A tryptophan on one helix of the target, the DNA-directed RNA polymerase sigma-70 factor from Streptosporangiaceae, formed a hydrophobic patch with a neighbouring leucine and valine. A nanobody was modelled against that patch and then altered a few residues at a time. All structures and outcomes here were computed, so experiments might show different effects.

Target sequence: MAEDSTLADLVVRAQKGDQDAWGRIVERYAPFVWAICNRYRLNRQDRDDVAQMVWLRTVEKLGSLQQPEAFAGWLATVTQRECLHASRAVRRRESNEHALDLEREMGDESVMIGRELERFERRAALRAAFAQLPPHCRQLLLLLAQEQQLSYREIAERLCVSIGGIGPTRGRCLARLRRSPHLKGFLGPAAGSAGGGGDA

Starting binder: QVQLVESGGGLVQAGGSLRLSCAASGITFSSFQMAWYRQDPGKQRALVARILGSRRIEYDDSVKGRFTISRDNAKNTVHLQMNSLKPEDTAVYYCNAFRSRKGRLYWGQGTQVTVSS

Modelled complex:
């Protein structure tokens, strides 16, 4: 039932108090929040504090969010803001003479946060689409994506299949991946380029 | 089974002070952020003060300089010292505990603070 829940579906359910939906939102975006925190050179305790504040802001905002599809952009903005607040507190304890560096970083960080969110969501969508493939597709595509390129003979041996069937099976597996609802909206010019990279 | 019990509310004259206390049980207290919220009739609960661990405290602008939040991890209590009280501080005050890992908000039953002019 919630197997392919979209972010918007999870947000609506969480707005109604569904604790499972809340947990799935946190699980999906915790890595993004933590990646942003790492960019601000915060120690572990400060990063933990920022993450707690981000999730608390999220719980506080969720009931008034009118457009669930705007959640990810809002989360990125809140994460950036909380990181900046923590960073300023650290710099004040060490030196007041570095205020100019923070002002410059604020402008650049807004553009970077937006691109980091786009990259994060593209990877998450690809991961979700990949997870829905049949096991034989997942195994085949993972072997094909290794940096050290394996021959079709080596792949056939590992998978216990005929070597002549690998090419056609790869084609069918990639076609199934491209048709995934999870990748809707992400299959532009970059999707064609990224398909060769095996970025997982 | 998290249980939060507030105490210390009551009636006080404008300019006076009150100390609210919240005793927590059923949690690993040091891992939770603790807060005080207030609720006016017909409105959502609004933050008054929050304390995360020992490093970060947040106050609503209307209470800065007048209210102080503190926690005693050994006694599993959080306190709100309310000084220079004004009639607009009249509300039901709620103790709150949050841990992001499970996404659960825990609330006390509330304590009434009434400030007469």

Numbering runs sequentially along each chain, without an antibody scheme. At the start, F98 in the binder's CDR3 loop lay against target W55, L56 and V59, assisted by binder S100 and L105. In CDR2, R50, R56 and E58 formed salt bridges with target E60, E82 and R57, respectively.

The first mutant was M34L/S54G. M34 in CDR1 had no lasting contact with the target, and S54 in CDR2 grazed target Q45. Against the starting design, the pair was predicted to make a far poorer binder. No reliable pose emerged. Position 34 usually faces a nanobody's core, so its substitution may have disturbed the support beneath the loops.

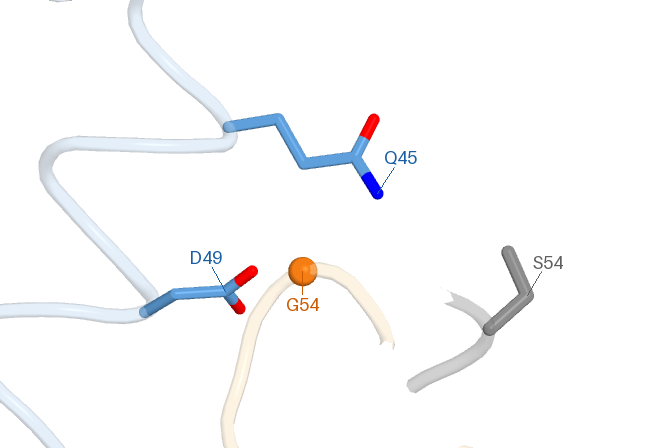
S54G overlaid on the earlier pose near target Q45 and D49, with the old side chain gray, the new one orange and target residues blue. These views use one predicted model apiece and draw its polar contacts as dashes; some don't hold up in repeat predictions, and the text doesn't count them.

R55H/F98Y changed R55, which had no steady partner, and F98, which covered target W55, L56 and V59. This form was predicted to grip the target far less tightly. It could not be placed with confidence, perhaps because tyrosine's hydroxyl was costly to bury in a nonpolar patch.

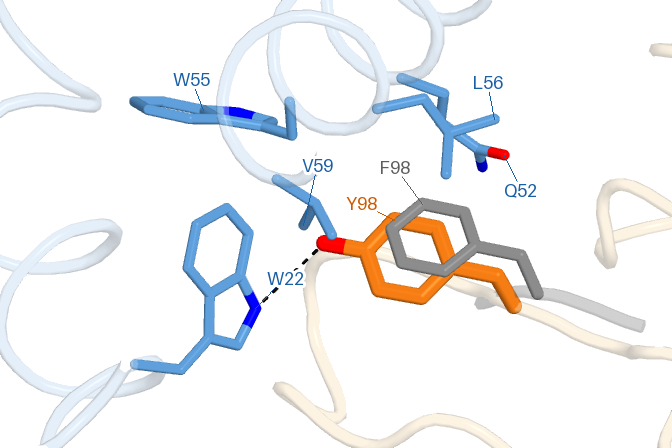
F98Y among target W22, Q52, W55, L56 and V59.

L52R/G103K replaced L52, which rested on target M53, and G103, which skimmed target Q19 and W22. The computed verdict was that binding worsened greatly. The mutant lacked a trustworthy pose, and two long, positive side chains may have suited the methionine and tryptophan surfaces poorly.

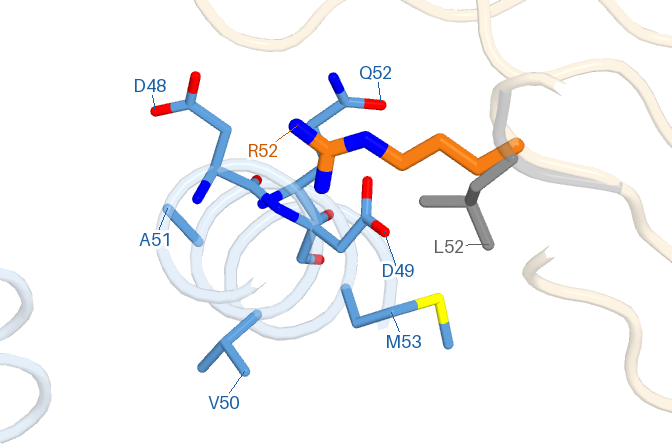
L52R overlaid on the earlier pose beside target D49, Q52 and M53.

S54G/E58D/G103L altered S54 near target Q45, E58 in its salt bridge with target R57, and G103 near target Q19 and W22. For this mutant, the predicted strength of binding grew, and it became the best design so far. L103 settled against target G17, W22 and V59, with a backbone hydrogen bond to Q19. Binder G54, R55 and R56 each gained a backbone hydrogen bond to target D49. The added hydrophobic cover and closer CDR2 fit probably outweighed the salt bridge that D58 lost, although no substitution was tested alone.

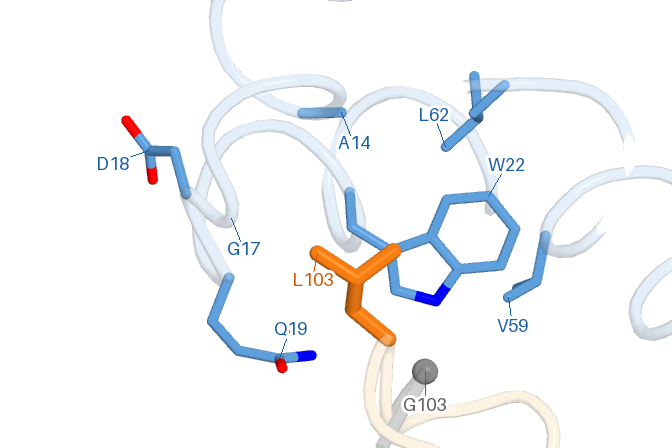
G103L among target G17, Q19, W22 and V59.

Built on that design, L52H/R101V/L103M changed L52 on target D49 and M53, R101 at the fringe of target Q19 and W22, and the new L103 on target G17, W22 and V59. The combination seemed to diminish modelled affinity. M103 reached target W22 and V26 but lost the bond to Q19. H52 kept the leucine's partners, yet binder R55 and R56 lost their bonds to target D49, suggesting that both loops sat less well.

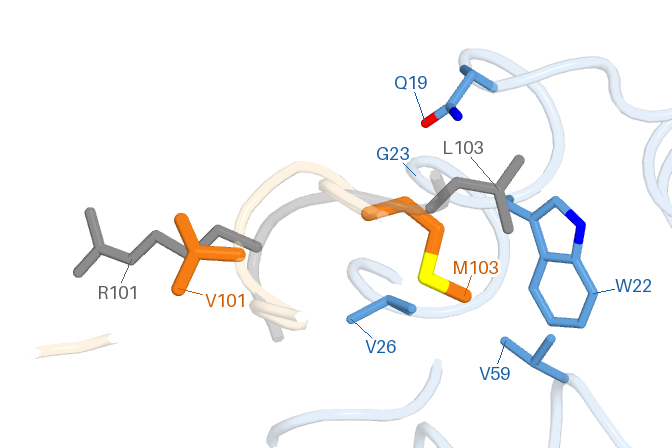
L103M and R101V near target Q19, W22, V26 and V59, with the old binder overlaid on the new pose.

G54R/R104K/L105V replaced G54, bonded through the backbone to target D49, along with R104, which brushed target Q19, and L105, now only lightly touching target L56 and V59. With these in place, predicted binding fell steeply. No dependable pose was found. Glycine permits backbone angles that arginine resists, and the CDR2 turn may have needed them.

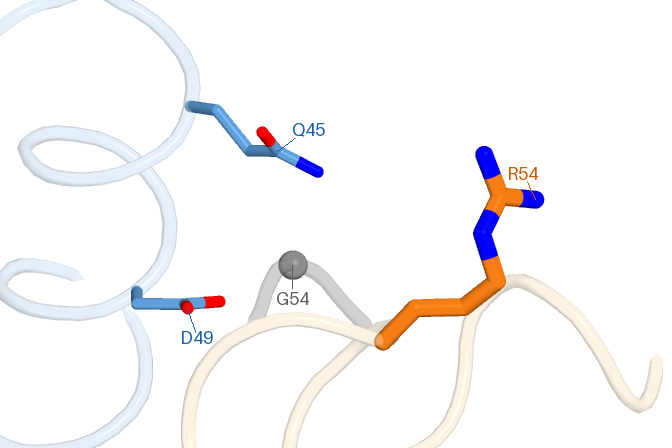
G54R overlaid on the earlier pose near target Q45 and D49.

R50V/R55Q removed two arginines. R50 lay on target M53 near the like-charged R57, while R55 formed a salt bridge with target D46 and leaned on target R93. The result was predicted to be a much poorer binder than the best design so far. The pose shifted, V50 met target L56, Q55 held nothing steadily, and backbone bonds to target D49 were lost. The arginines' help in seating CDR2 apparently mattered more than any repulsion they brought.

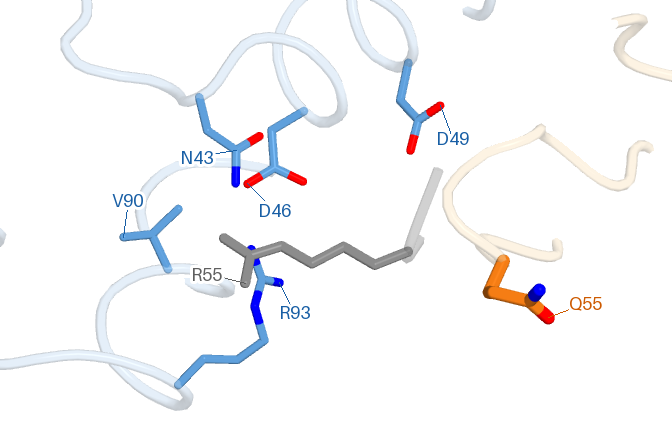
R55Q near target D46, D49 and R93.

L52M/G53D changed L52, against target D49 and M53, and G53, just within reach of target D49 and Q52. This form was expected to hold the target far more loosely. Its placement was uncertain, but a new carboxylate beside target D48 and D49 would plausibly have been repelled.

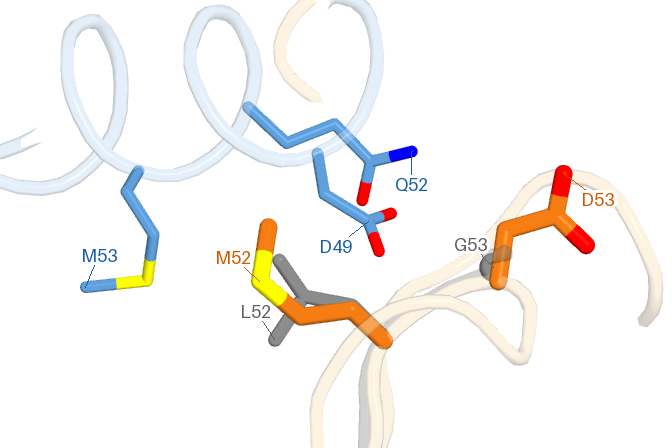
L52M and G53D overlaid on the earlier pose beside target D49, Q52 and M53.

R50L/R55T exchanged the arginine on target M53 and the one paired with target D46. The modelled verdict was much weaker binding, and no credible pose resulted. As with R50V/R55Q, removing positive charge near an acidic stretch of helix was a likely cause, though the two positions could not be separated.

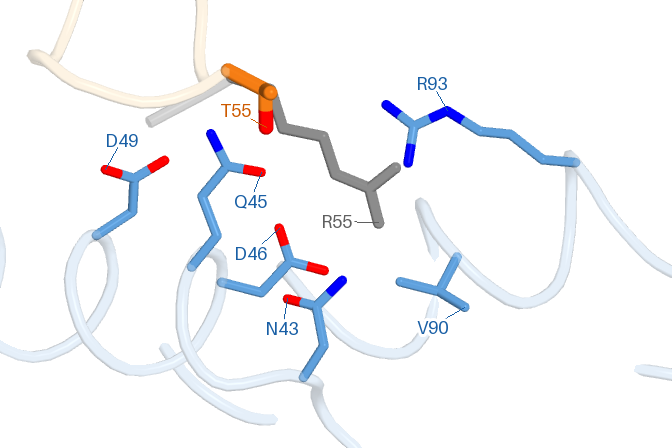
R55T overlaid on the earlier pose near target D46, D49 and R93.

Q33E/L52G/R101F altered Q33, which grazed target Q52, M53 and L56, together with L52 on target D49 and M53 and R101 near target Q19 and W22. Computed binding strength shrank sharply, and the pose was unresolved. Glycine presumably took away the leucine's packing, while glutamate added negative charge facing an already acidic region.

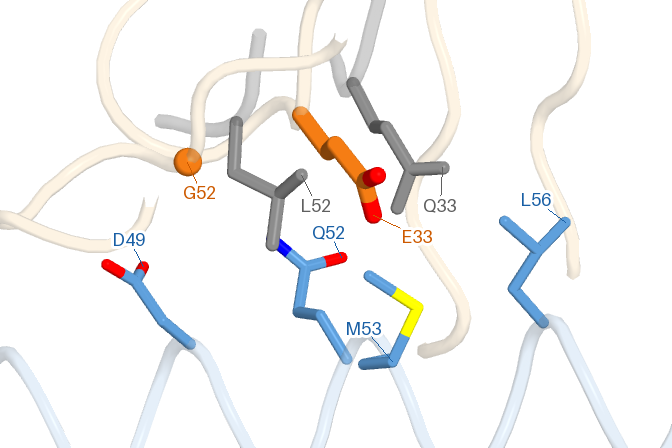
L52G and Q33E beside target D49, Q52, M53 and L56.

R101Y/L103H changed the peripheral R101 and also L103, which covered target G17, W22 and V59. The pair appeared to diminish predicted affinity greatly. Y101 found no stable partner. H103 lay against target W22 and hydrogen-bonded to it, but gave up G17, V59 and the bond to Q19. One polar bond was probably poor compensation for leucine's broader fit.

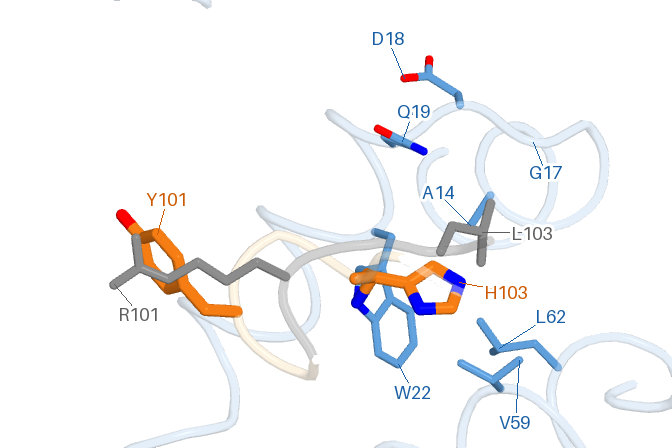
L103H and R101Y near target G17, Q19, W22 and V59.

R50T/L103D replaced R50 on target M53 and the same leucine between target W22 and V59. With both in place, expected binding fell far below that of the best design so far. There was no reliable pose to inspect, but burying aspartate against nonpolar residues would be costly, and losing R50 may have contributed.

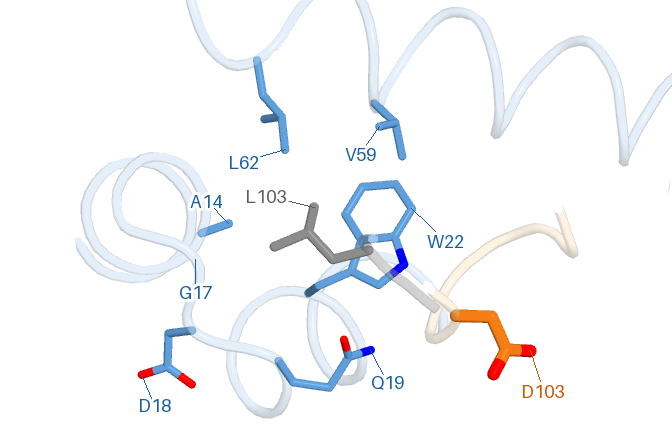
L103D overlaid on the earlier pose among target G17, Q19, W22 and V59.

G54Y/F98D/L105A altered G54 at target D49, F98 on target W55, L56 and V59, and L105 at that patch's edge. The set was predicted to leave a far poorer binder, and no convincing complex formed in the model. Trading the central aromatic ring for a charge was a plausible cause, as was crowding the CDR2 turn.

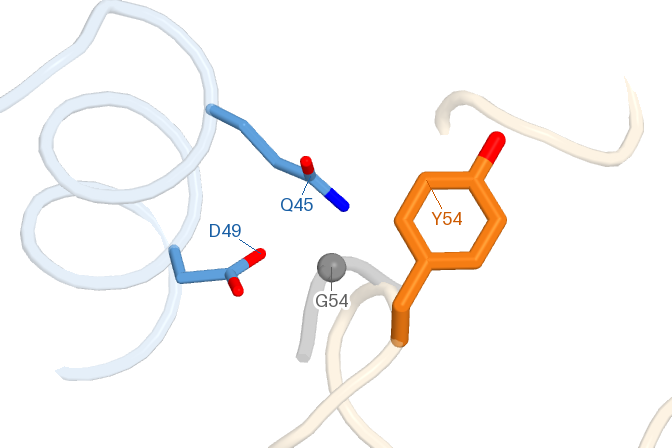
G54Y near target Q45 and D49.

Q33A/G53M changed two lightly engaged residues, Q33 near target Q52, M53 and L56, and G53 near target D49 and Q52. This form was predicted to grip the target more tightly and was carried forward as the best design so far. A33 nestled against target Q52. The binder's new M53 lay along target D48 and Q52, with a backbone hydrogen bond to the latter, and binder S100 also bonded to that glutamine. Shrinking one side chain while extending another may have improved the fit around it, despite the loss of binder R55's salt bridge.

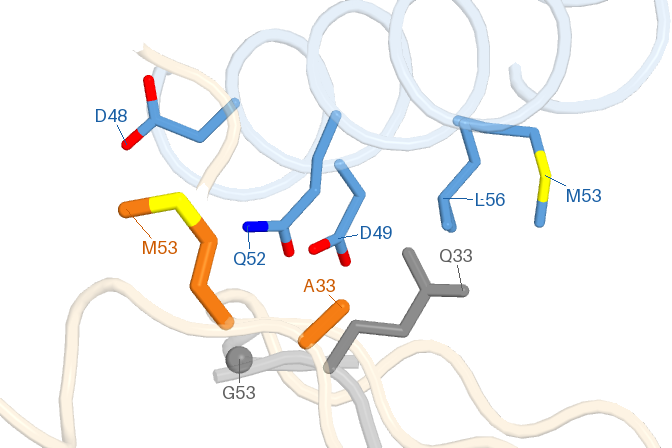
G53M and Q33A beside target D48, D49, Q52, M53 and L56.

F32Y/L52H/S100H replaced F32, which skimmed target Q52, L52 on target D49 and M53, and S100, which bonded to target Q52 and touched W55. The computed verdict was that binding worsened greatly. Y32 and H52 kept the old contacts, and H100 bonded to target W22 and Q52, but binder S31 and M53 lost their backbone bonds to target Q52. The bulkier histidine at 100 may have made its contacts at the expense of a better arrangement.

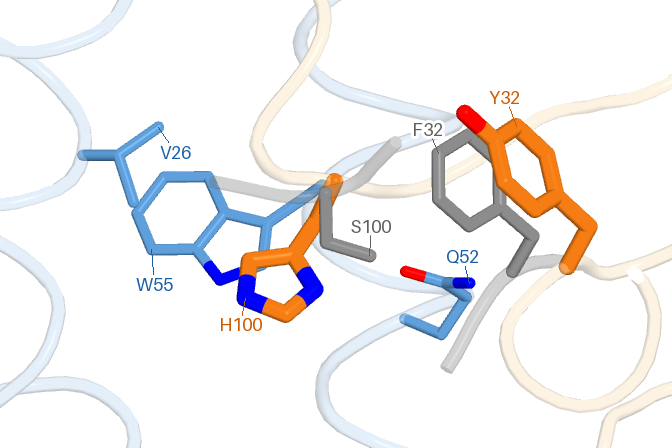
S100H and F32Y near target V26, Q52 and W55.

L52F/R56G/R101S changed the same L52, R101 near target G23 and V26, and R56, which lay on target D49 and M53 and formed a salt bridge with E82. For this mutant, predicted binding strength shrank. F52 added contact with target Q52 and S101 stayed peripheral, while G56 retained only the backbone bond to target D49. Losing the arginine's packing and charge pairing probably cost more than the ring supplied.

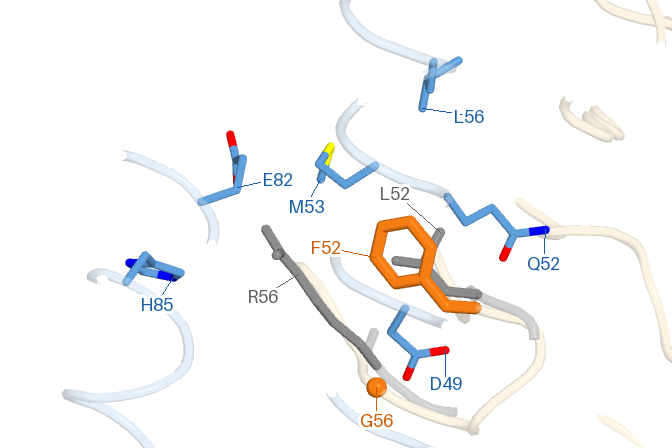
L52F and R56G near target D49, Q52, M53 and E82.

F32M/K102R altered two rim residues, F32 beside target Q52 and K102 beside target Q19, W22 and G23. The pair seemed to leave modelled affinity about intact and was not kept. Both new side chains made only glancing contacts, which likely explained the tolerance.

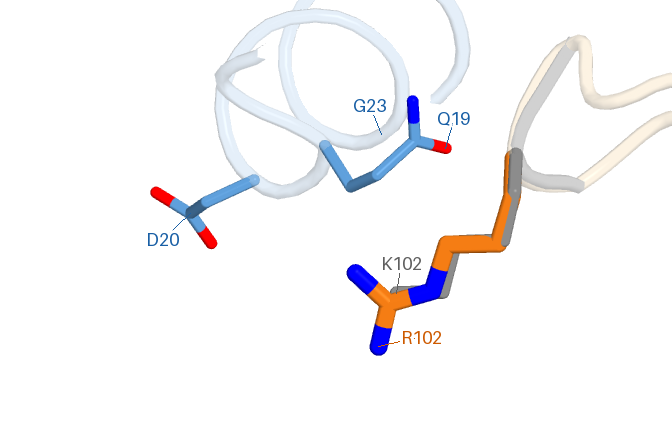
K102R near target Q19, D20 and G23.

F32L/F98V replaced one phenylalanine at the edge of target Q52 and another spanning target W55, L56 and V59. With these in place, predicted binding fell sharply. L32 remained marginal, and V98 reached only target L56. Since position 32 had tolerated methionine, the reduced cover at 98 was the likelier cause.

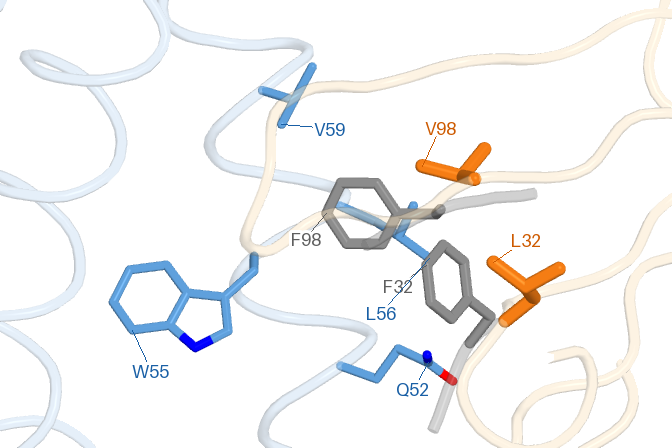
F98V and F32L beside target Q52, W55, L56 and V59.

The best design overall carried Q33A/G53M/S54G/E58D/G103L. It was predicted to bind far better than the start, with moderate confidence in its modelled interface.

Final binder: QVQLVESGGGLVQAGGSLRLSCAASGITFSSFAMAWYRQDPGKQRALVARILMGRRIDYDDSVKGRFTISRDNAKNTVHLQMNSLKPEDTAVYYCNAFRSRKLRLYWGQGTQVTVSS

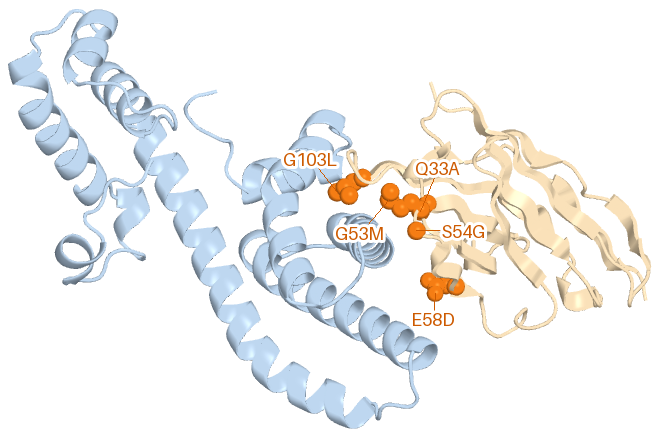
The final complex, with the target pale blue, the binder pale orange and side chains that differ from the start as orange spheres.

The predictions favored hydrophobic cover from CDR3, with phenylalanine at 98 across target W55, L56 and V59, and leucine at 103 against target W22, V26, W55 and V59. Around target Q52, they preferred a small alanine at 33, a methionine at 53 and a compact, hydrogen-bonding serine at 100. Along target D49, they favored leucine at 52, glycine at 54 and an arginine at 56 that also reached target E82.

They disfavored mutants with charged or polar side chains at 98 or 103, a smaller one at 98, acids at 33 or 53, bulk at 54 or 100, or replacements of binder R50, L52 or R55. Because substitutions always came in groups, each preference was an inference, best supported where different mutants agreed.